# Designing a nanobody against isomerase YddE

The target is the bacterial isomerase YddE.

Target sequence: MKICLELPVEIIDAGLHTLIVPLNSIQKLLSVYPNESGLKDFCLENTIDIILIFSMNAVDKNNIAHTRVFAPKYGYLEDPATGSGDSAFGYYMLKHGLWDGSLCSIEQGGDNRVFNIIKLQFQDNVLLFGGKATIRIDGVYYY

Starting nanobody, numbered sequentially along the chain: QVQLQESGGGLVQAGGSLRLSCAASGNTYDINYMGWYRQAPGKEREFVAAITNHGIARYADSVKGRFTISRDNAKNTVYLQMNSLKPEDTAVYYCASGLGDYWGQGTQVTVSS

This is the structural model for those sequences.
Amino acid sequence: MKICLELPVEIIDAGLHTLIVPLNSIQKLLSVYPNESGLKDFCLENTIDIILIFSMNAVDKNNIAHTRVFAPKYGYLEDPATGSGDSAFGYYMLKHGLWDGSLCSIEQGGDNRVFNIIKLQFQDNVLLFGGKATIRIDGVYYY
Amino acid sequence: QVQLQESGGGLVQAGGSLRLSCAASGNTYDINYMGWYRQAPGKEREFVAAITNHGIARYADSVKGRFTISRDNAKNTVYLQMNSLKPEDTAVYYCASGLGDYWGQGTQVTVSS
Repeated sequence: MKICLELPVEIIDAGLHTLIVPLNSIQKLLSVYPNESGLKDFCLENTIDIILIFSMNAVDKNNIAHTRVFAPKYGYLEDPATGSGDSAFGYYMLKHGLWDGSLCSIEQGGDNRVFNIIKLQFQDNVLLFGGKATIRIDGVYYY
Repeated sequence: QVQLQESGGGLVQAGGSLRLSCAASGNTYDINYMGWYRQAPGKEREFVAAITNHGIARYADSVKGRFTISRDNAKNTVYLQMNSLKPEDTAVYYCASGLGDYWGQGTQVTVSS
């Protein structure tokens, strides 16, 4: 997993301690296959609740980024705690000047372009989020 | 596969201006987030500026107020307008896609005092 030259790996707490990891390509992002038990041990040892990996490239040009969220200490390899992770990512983007807080869309999920659409907005010093599922039928589904 | 072609480098006097261009072709996934980096002889490559597909620009502190990044999405081209150039801006300037996934060949910028 390559570390981006301009953006840091960092923990942001928006309800849960979220480790945010930039990746330099969406292809590499979509190909990540973590070892679940190893990732769980890492999270427990480092007091991390959620790992969010992202690319600032997205499959749909209208989306600001593509994310994948892992929460192995809660019994899920990949994401049921999306809201807290996406909130931390929203704050990360604001902190690093990647987003102006206007209504935007994020792609979230794994391979084959079967991913959720998460809406973010920063208004009145509050990060707002909502979800939209998009299901693509010409590939392998991942749950 | 993305190919990036920089142009617009050259020799300029301190206080002068140059405009760099980066034409991108290939997979549209990989050209949403575009940036400029630079490397002076004997130094590490450093971030200069980047722009999101939605036009949100970021700059290194050393160039803020002097450099402006912009893009023309119809042409898949990113520009770096460099004003008030200083000798310390002398470097090879690289266009990059994503957060450094693909790189151009570089274009030399030399600022004489």

All structures and binding effects here are computed, not measured.

## The binding loops

Q: Which direction does binding move with H54T and I56G in the nanobody?

A: Sharply downward, by prediction, so the starting design remains the template, our best so far. Its H54 touches target N62, N63 and I64, while its I56 rests against target D100. The variant has no reliable pose, perhaps because the smaller residues leave CDR2 too little surface to offer.

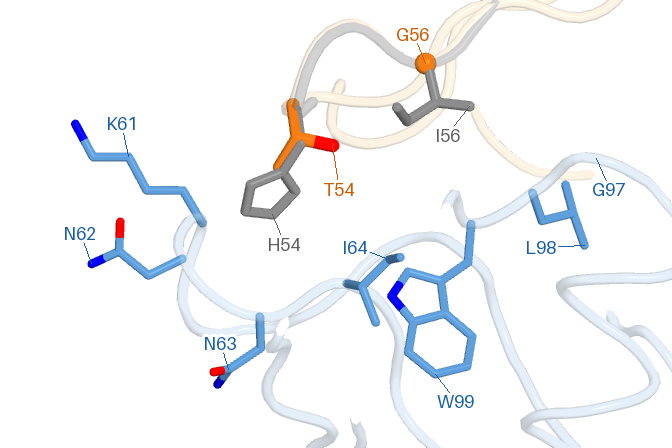
H54T and I56G laid onto the template's pose near target N62, I64 and W99, with old side chains gray, new ones orange and target residues blue. Throughout, dashed lines are the polar contacts of just the one model drawn; the text goes by what most predictions agree on, which may be fewer bonds.

Q: Compare the A50H, L99G variant with the template: which binds more tightly?

A: The template is predicted to, by far. Binder A50 only grazes target E6, but binder L99 nestles among target C4, E6, L7, N24 and M56. The variant finds no convincing fit. Glycine removes that packing side chain, and histidine may crowd the space beside E6.

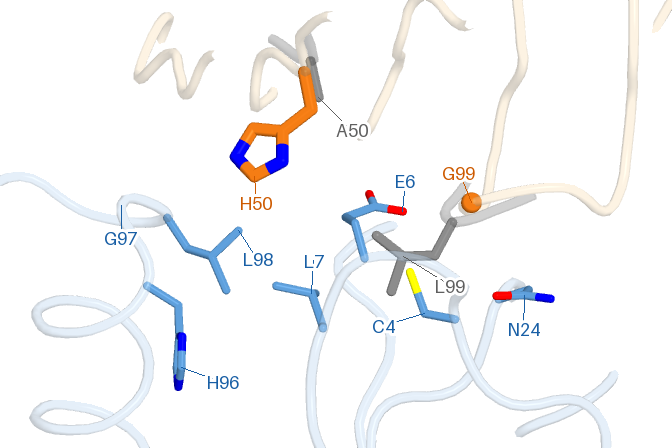
L99G and A50H near target C4, E6, L7 and N24.

Q: What would you expect Y29N and Y33E to do to binding?

A: Probably weaken it greatly. In CDR1, Y29 lies against target I26 and V59, while Y33 hydrogen-bonds to target E6 and touches target M56 and L98. No dependable pose emerges. Both rings are gone, and the new glutamate plausibly repels E6.

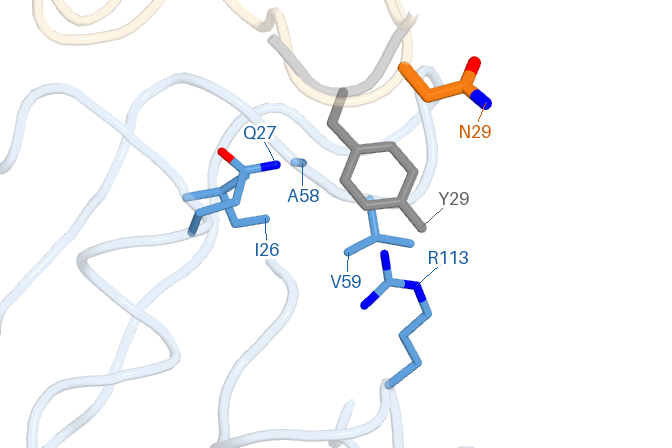
Y29N overlaid on the template's pose near target I26, Q27 and V59.

Q: Which way does binding move with T28S and T52N?

A: Upward in the prediction, and this variant becomes the template. Binder position 28 makes no lasting contact before or after. In CDR2, T52 brushes target M56 and L98, whereas N52 brushes target I64 and L98. Such faint contacts do not explain the gain.

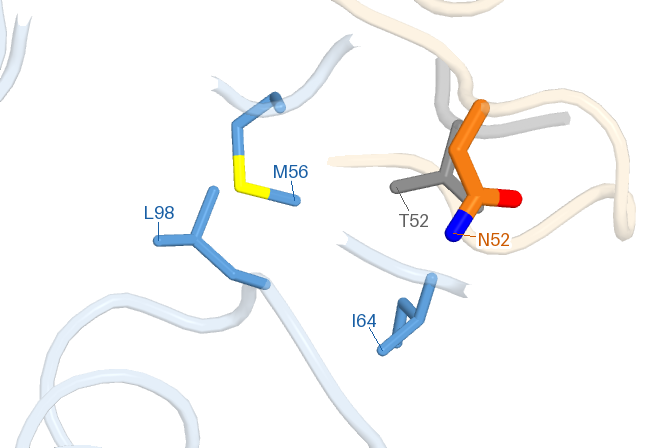
T52N beside target M56, I64 and L98.

Q: Which binds more tightly, the template or a variant with N53I, G100V and D101M?

A: The template, by a wide predicted margin. Binder N53 and G100 lightly touch target K61 and N24, respectively, and binder D101 hydrogen-bonds to target S25. The variant cannot be placed reliably. Methionine is a poor substitute for that polar side chain, and valine may restrict CDR3's backbone.

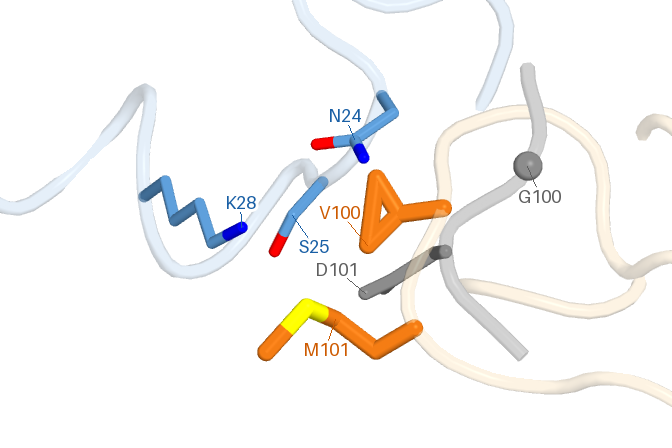
D101M and G100V overlaid on the template's pose near target N24, S25 and K28.

## The CDR2 and CDR1 surfaces

Q: What should H54Y, I56L and Y102H do to binding, if anything?

A: Probably strengthen it, and all three enter the template. Binder H54 only rested against target N62. Y54 hydrogen-bonds to the backbone of target N62 and S105 and lies against I64 and C104, suggesting that a longer, hydroxyl-tipped ring suits this patch.

Binder L56 adds target L98 to that position's contacts with W99 and D100, while H102 in CDR3 gives up a faint touch on target Q27. Binder N52 and N53 also gain hydrogen bonds to the target backbone at L98 and N63. No single edit can take the credit.

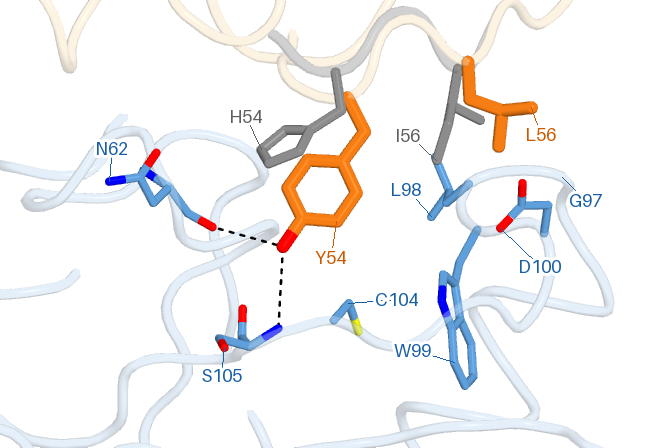
H54Y and I56L near target N62, W99, D100, C104 and S105.

Q: Where does binding go with Y29D, Y33D and Y54R?

A: Steeply downward, as modelled. In the template, these tyrosines cover nonpolar target residues, including I26, M56 and I64, and form hydrogen bonds too. Their charged replacements yield no trustworthy pose. Lost ring packing and an aspartate facing target E6 are both plausible causes.

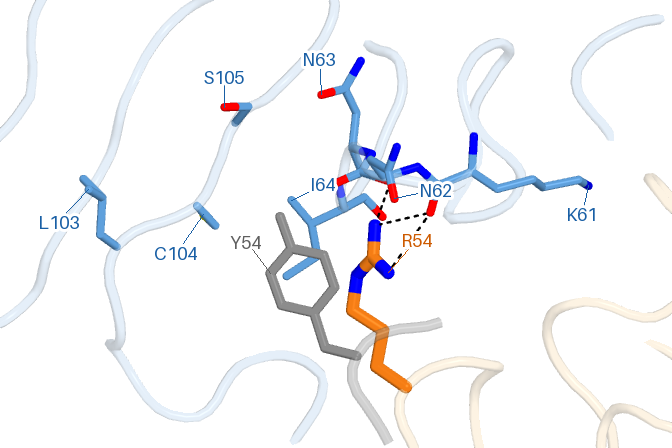
Y54R near target N62, I64, C104 and S105.

Q: Set the Y29P, L56I variant against the template: which binds more tightly?

A: The variant is predicted to, so it becomes the template. Binder P29 only skims target K61, abandoning tyrosine's contacts with target I26, Q27 and V59. The restored binder I56 keeps target W99 and D100 but drops L98.

Nearby, binder D30 trades its hydrogen bond to target Q27 and its backbone bond to target N57 for side-chain bonding and packing with N57. Binder N32 also loses its backbone bond there. Proline may stiffen CDR1 in a useful shape, but the contacts alone do not explain the gain.

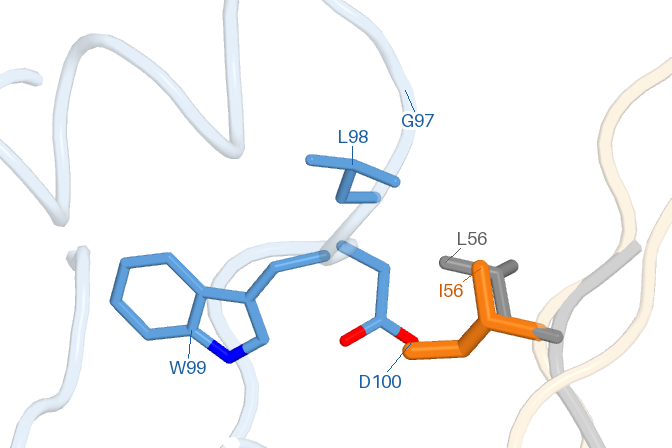
L56I beside target L98, W99 and D100.

## Around CDR3

Q: How would you expect D30N and G98A to affect binding?

A: Probably weaken it, so the template stays. Binder N30 still touches target N57 but hydrogen-bonds to the backbone of A58 instead. Binder A98 presses against N57, which glycine only grazed, and binder N32 gains a bond to the target backbone at N63. Aspartate's bond or glycine's flexibility may be worth more than these additions.

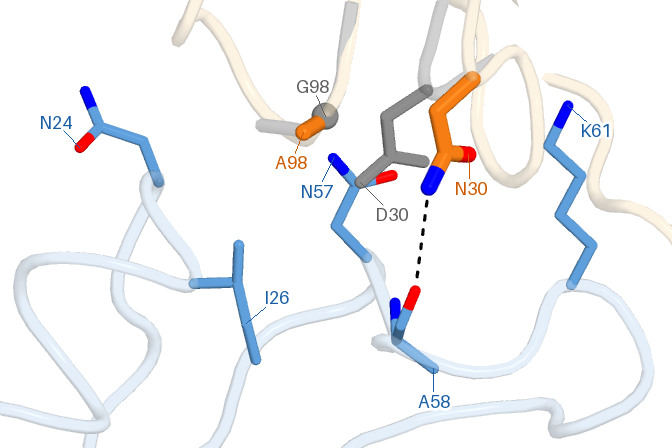
D30N and G98A near target N24, N57 and A58.

Q: Which direction does binding take with Y33D, G98R and G100F?

A: Far downward, by prediction, with no settled pose. Binder Y33's hydrogen bond to target E6 gives way to a likely repulsion. Both CDR3 glycines sit by target N24, G100 bonding to it through its backbone, and there may be no room for large side chains.

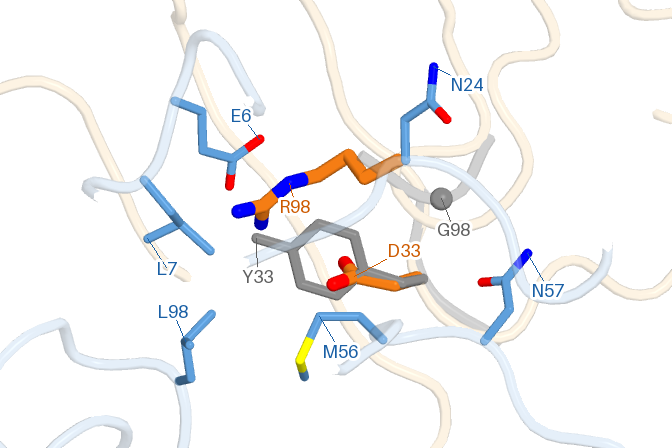
Y33D and G98R overlaid on the template's pose near target E6, N24, M56 and N57.

Q: Which holds the target more tightly, the G98K, L99F, G100F variant or the template?

A: The template, by a large computed margin. Its L99 and G100 both form backbone hydrogen bonds with target N24. The variant lacks a credible pose, possibly because three bulkier residues push CDR3 beyond the reach of those bonds.

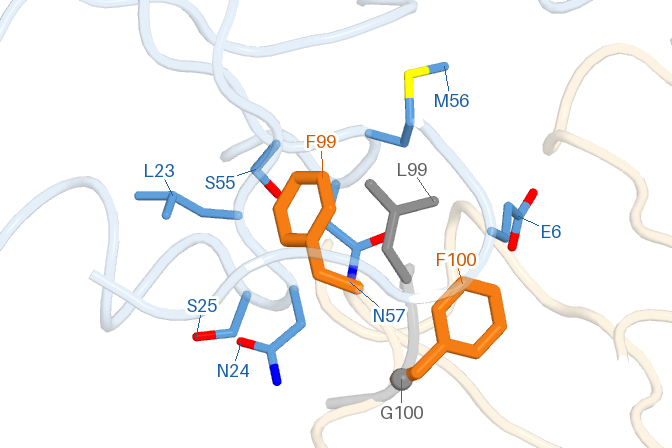
L99F and G100F overlaid on the template's pose near target E6, N24 and M56.

Q: What do you expect from I56V and L99R?

A: Probably much weaker binding. Valine trims the side chain facing target W99 and D100, while arginine puts a long, charged group where leucine meets target C4, L7 and M56. No clear pose results. Although acidic target E6 is close, this site seems to prefer a compact nonpolar residue.

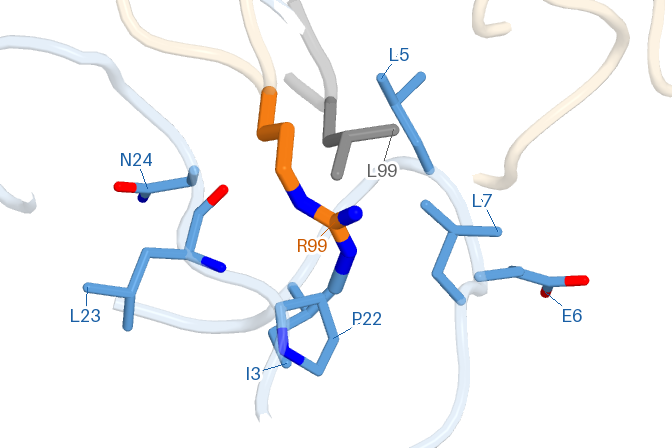
L99R near target E6, L7, P22 and N24.

## CDR2 and the surface around target E6

Q: Compare A50I, R58P and L99F with the template: which design binds more tightly?

A: The template is predicted to, by far. Its R58 forms a salt bridge with target E6, bonds to the backbone of target H96 and lies along target G97 and L98. Proline cannot reproduce that reach, and the larger residues at binder 50 and 99 may crowd E6. The variant has no dependable placement.

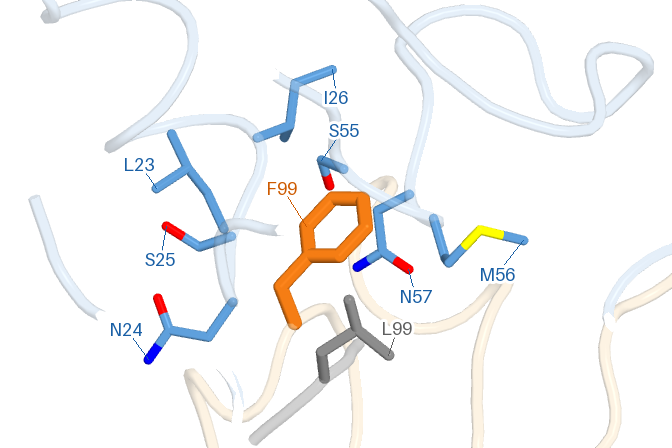
L99F overlaid on the template's pose near target L23, N24 and M56.

Q: What are Y54N and R58D likely to do to binding?

A: Probably weaken it severely, and no convincing complex emerges. Asparagine lacks the ring that covers target I64 and C104. Aspartate reverses the charge facing target E6, presumably turning attraction into repulsion.

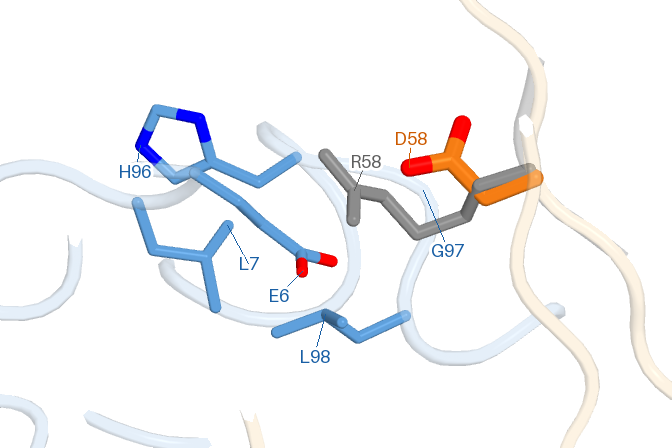
R58D overlaid on the template's pose near target E6, H96 and L98.

Q: Which way do Y54K and R58K move binding?

A: Strongly downward in the prediction. Binder K54 keeps the bond to the target backbone at N62 but loses S105, I64 and C104. Binder K58 keeps the bond to target H96 but loses the E6 salt bridge and arginine's packing. Positive charge alone seems insufficient at 58, though either edit could drive the drop.

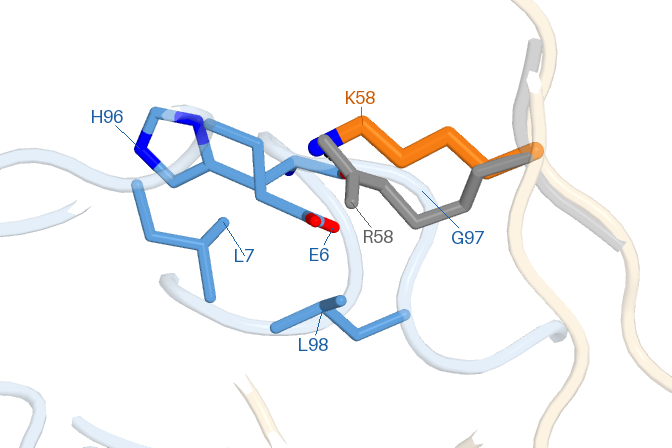
R58K beside target E6, H96, G97 and L98.

Q: Between the template and an A50R, N53F variant, which binds more tightly?

A: The template, with a large predicted lead. Its N53 hydrogen-bonds to the target backbone at K61 and N63, which a phenylalanine side chain cannot do. Arginine at binder 50 could complement target E6 but may be too big for alanine's place. The variant offers no reliable pose to check.

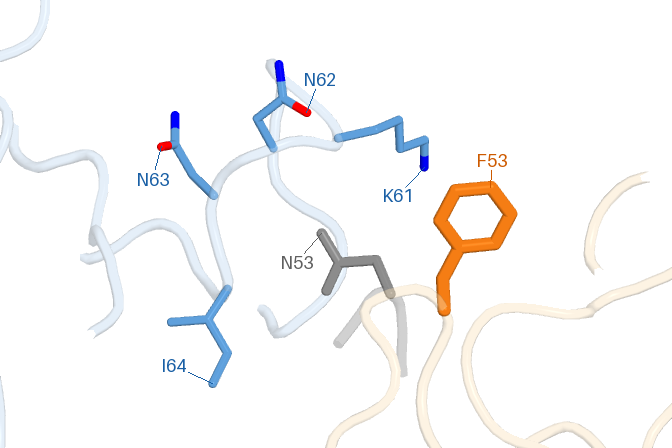
N53F near target K61, N62, N63 and I64.

Q: What effect would you expect I56V and R58N to have?

A: Probably a large loss of binding. Binder V56 still touches target W99 and D100. Binder N58 bonds to the backbone of target G97 but no longer reaches E6, and binder Y33 and Y37 lose their hydrogen bonds to E6 too. New bonds from binder N32 to target N57 and N63 apparently do not compensate. Arginine may organize the whole network around E6.

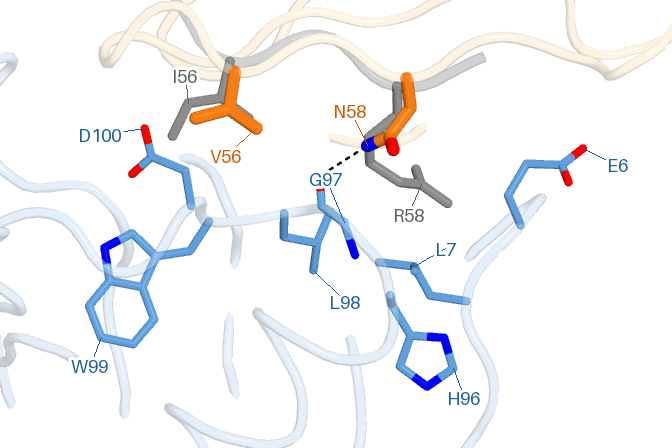
R58N and I56V near target E6, G97, W99 and D100.

Q: Where does binding move with Y54V and R58H?

A: Far downward, as computed, leaving no trustworthy pose. Valine cannot bridge the target backbone at N62 and S105 as tyrosine does. Histidine is shorter than arginine and mostly neutral, so it is probably a poor partner for target E6.

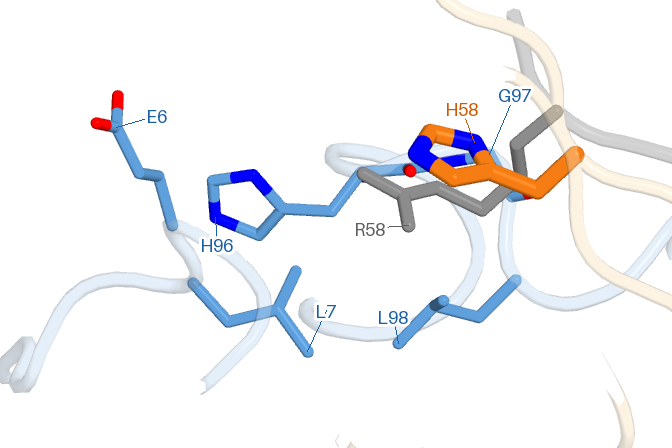
R58H near target E6, H96, G97 and L98.

## The whole interface

The best design is the template left by Y29P and L56I. It differs from the start by T28S, Y29P, T52N, H54Y and Y102H, and is predicted to bind far better, with a confidently modelled interface.

Final sequence: QVQLQESGGGLVQAGGSLRLSCAASGNSPDINYMGWYRQAPGKEREFVAAINNYGIARYADSVKGRFTISRDNAKNTVYLQMNSLKPEDTAVYYCASGLGDHWGQGTQVTVSS

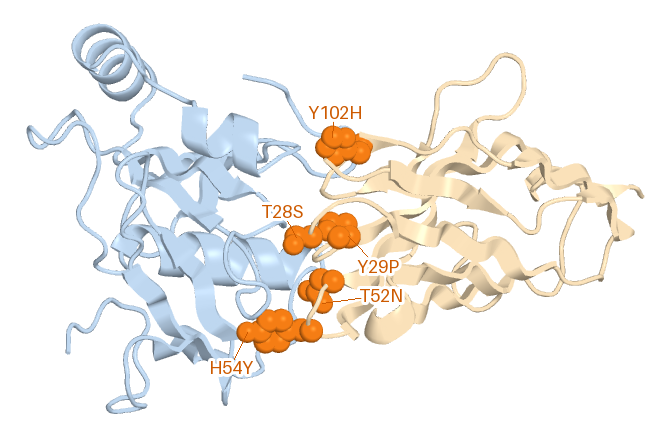
The final complex, with the target pale blue, the binder pale orange and side chains that differ from the start as orange spheres.

The predictions favor a binder that surrounds target E6 with arginine at 58, hydrogen-bonding tyrosines at 33 and 37, and phenylalanine at 47, although the framework positions 37 and 47 go untested. In CDR3, they favor leucine at 99 against target C4, L7 and M56, flanked by glycines that appear to let the backbone approach target N24.

In CDR2, the preferred residues bond to the target's backbone: asparagines at 52 and 53, and tyrosine at 54, whose ring also covers target I64 and C104. Isoleucine or leucine at binder 56 fits against target W99 and D100. In CDR1, the favored design pairs proline at 29 with an aspartate at 30 that bonds to target N57.

The predictions argue against acidic residues facing target E6, bulk at binder 50, 98 or 100, nonpolar residues at binder 53, and replacing binder Y33, Y54, R58 or L99. Because every variant combines edits, each of these preferences is an inference from the overall pattern.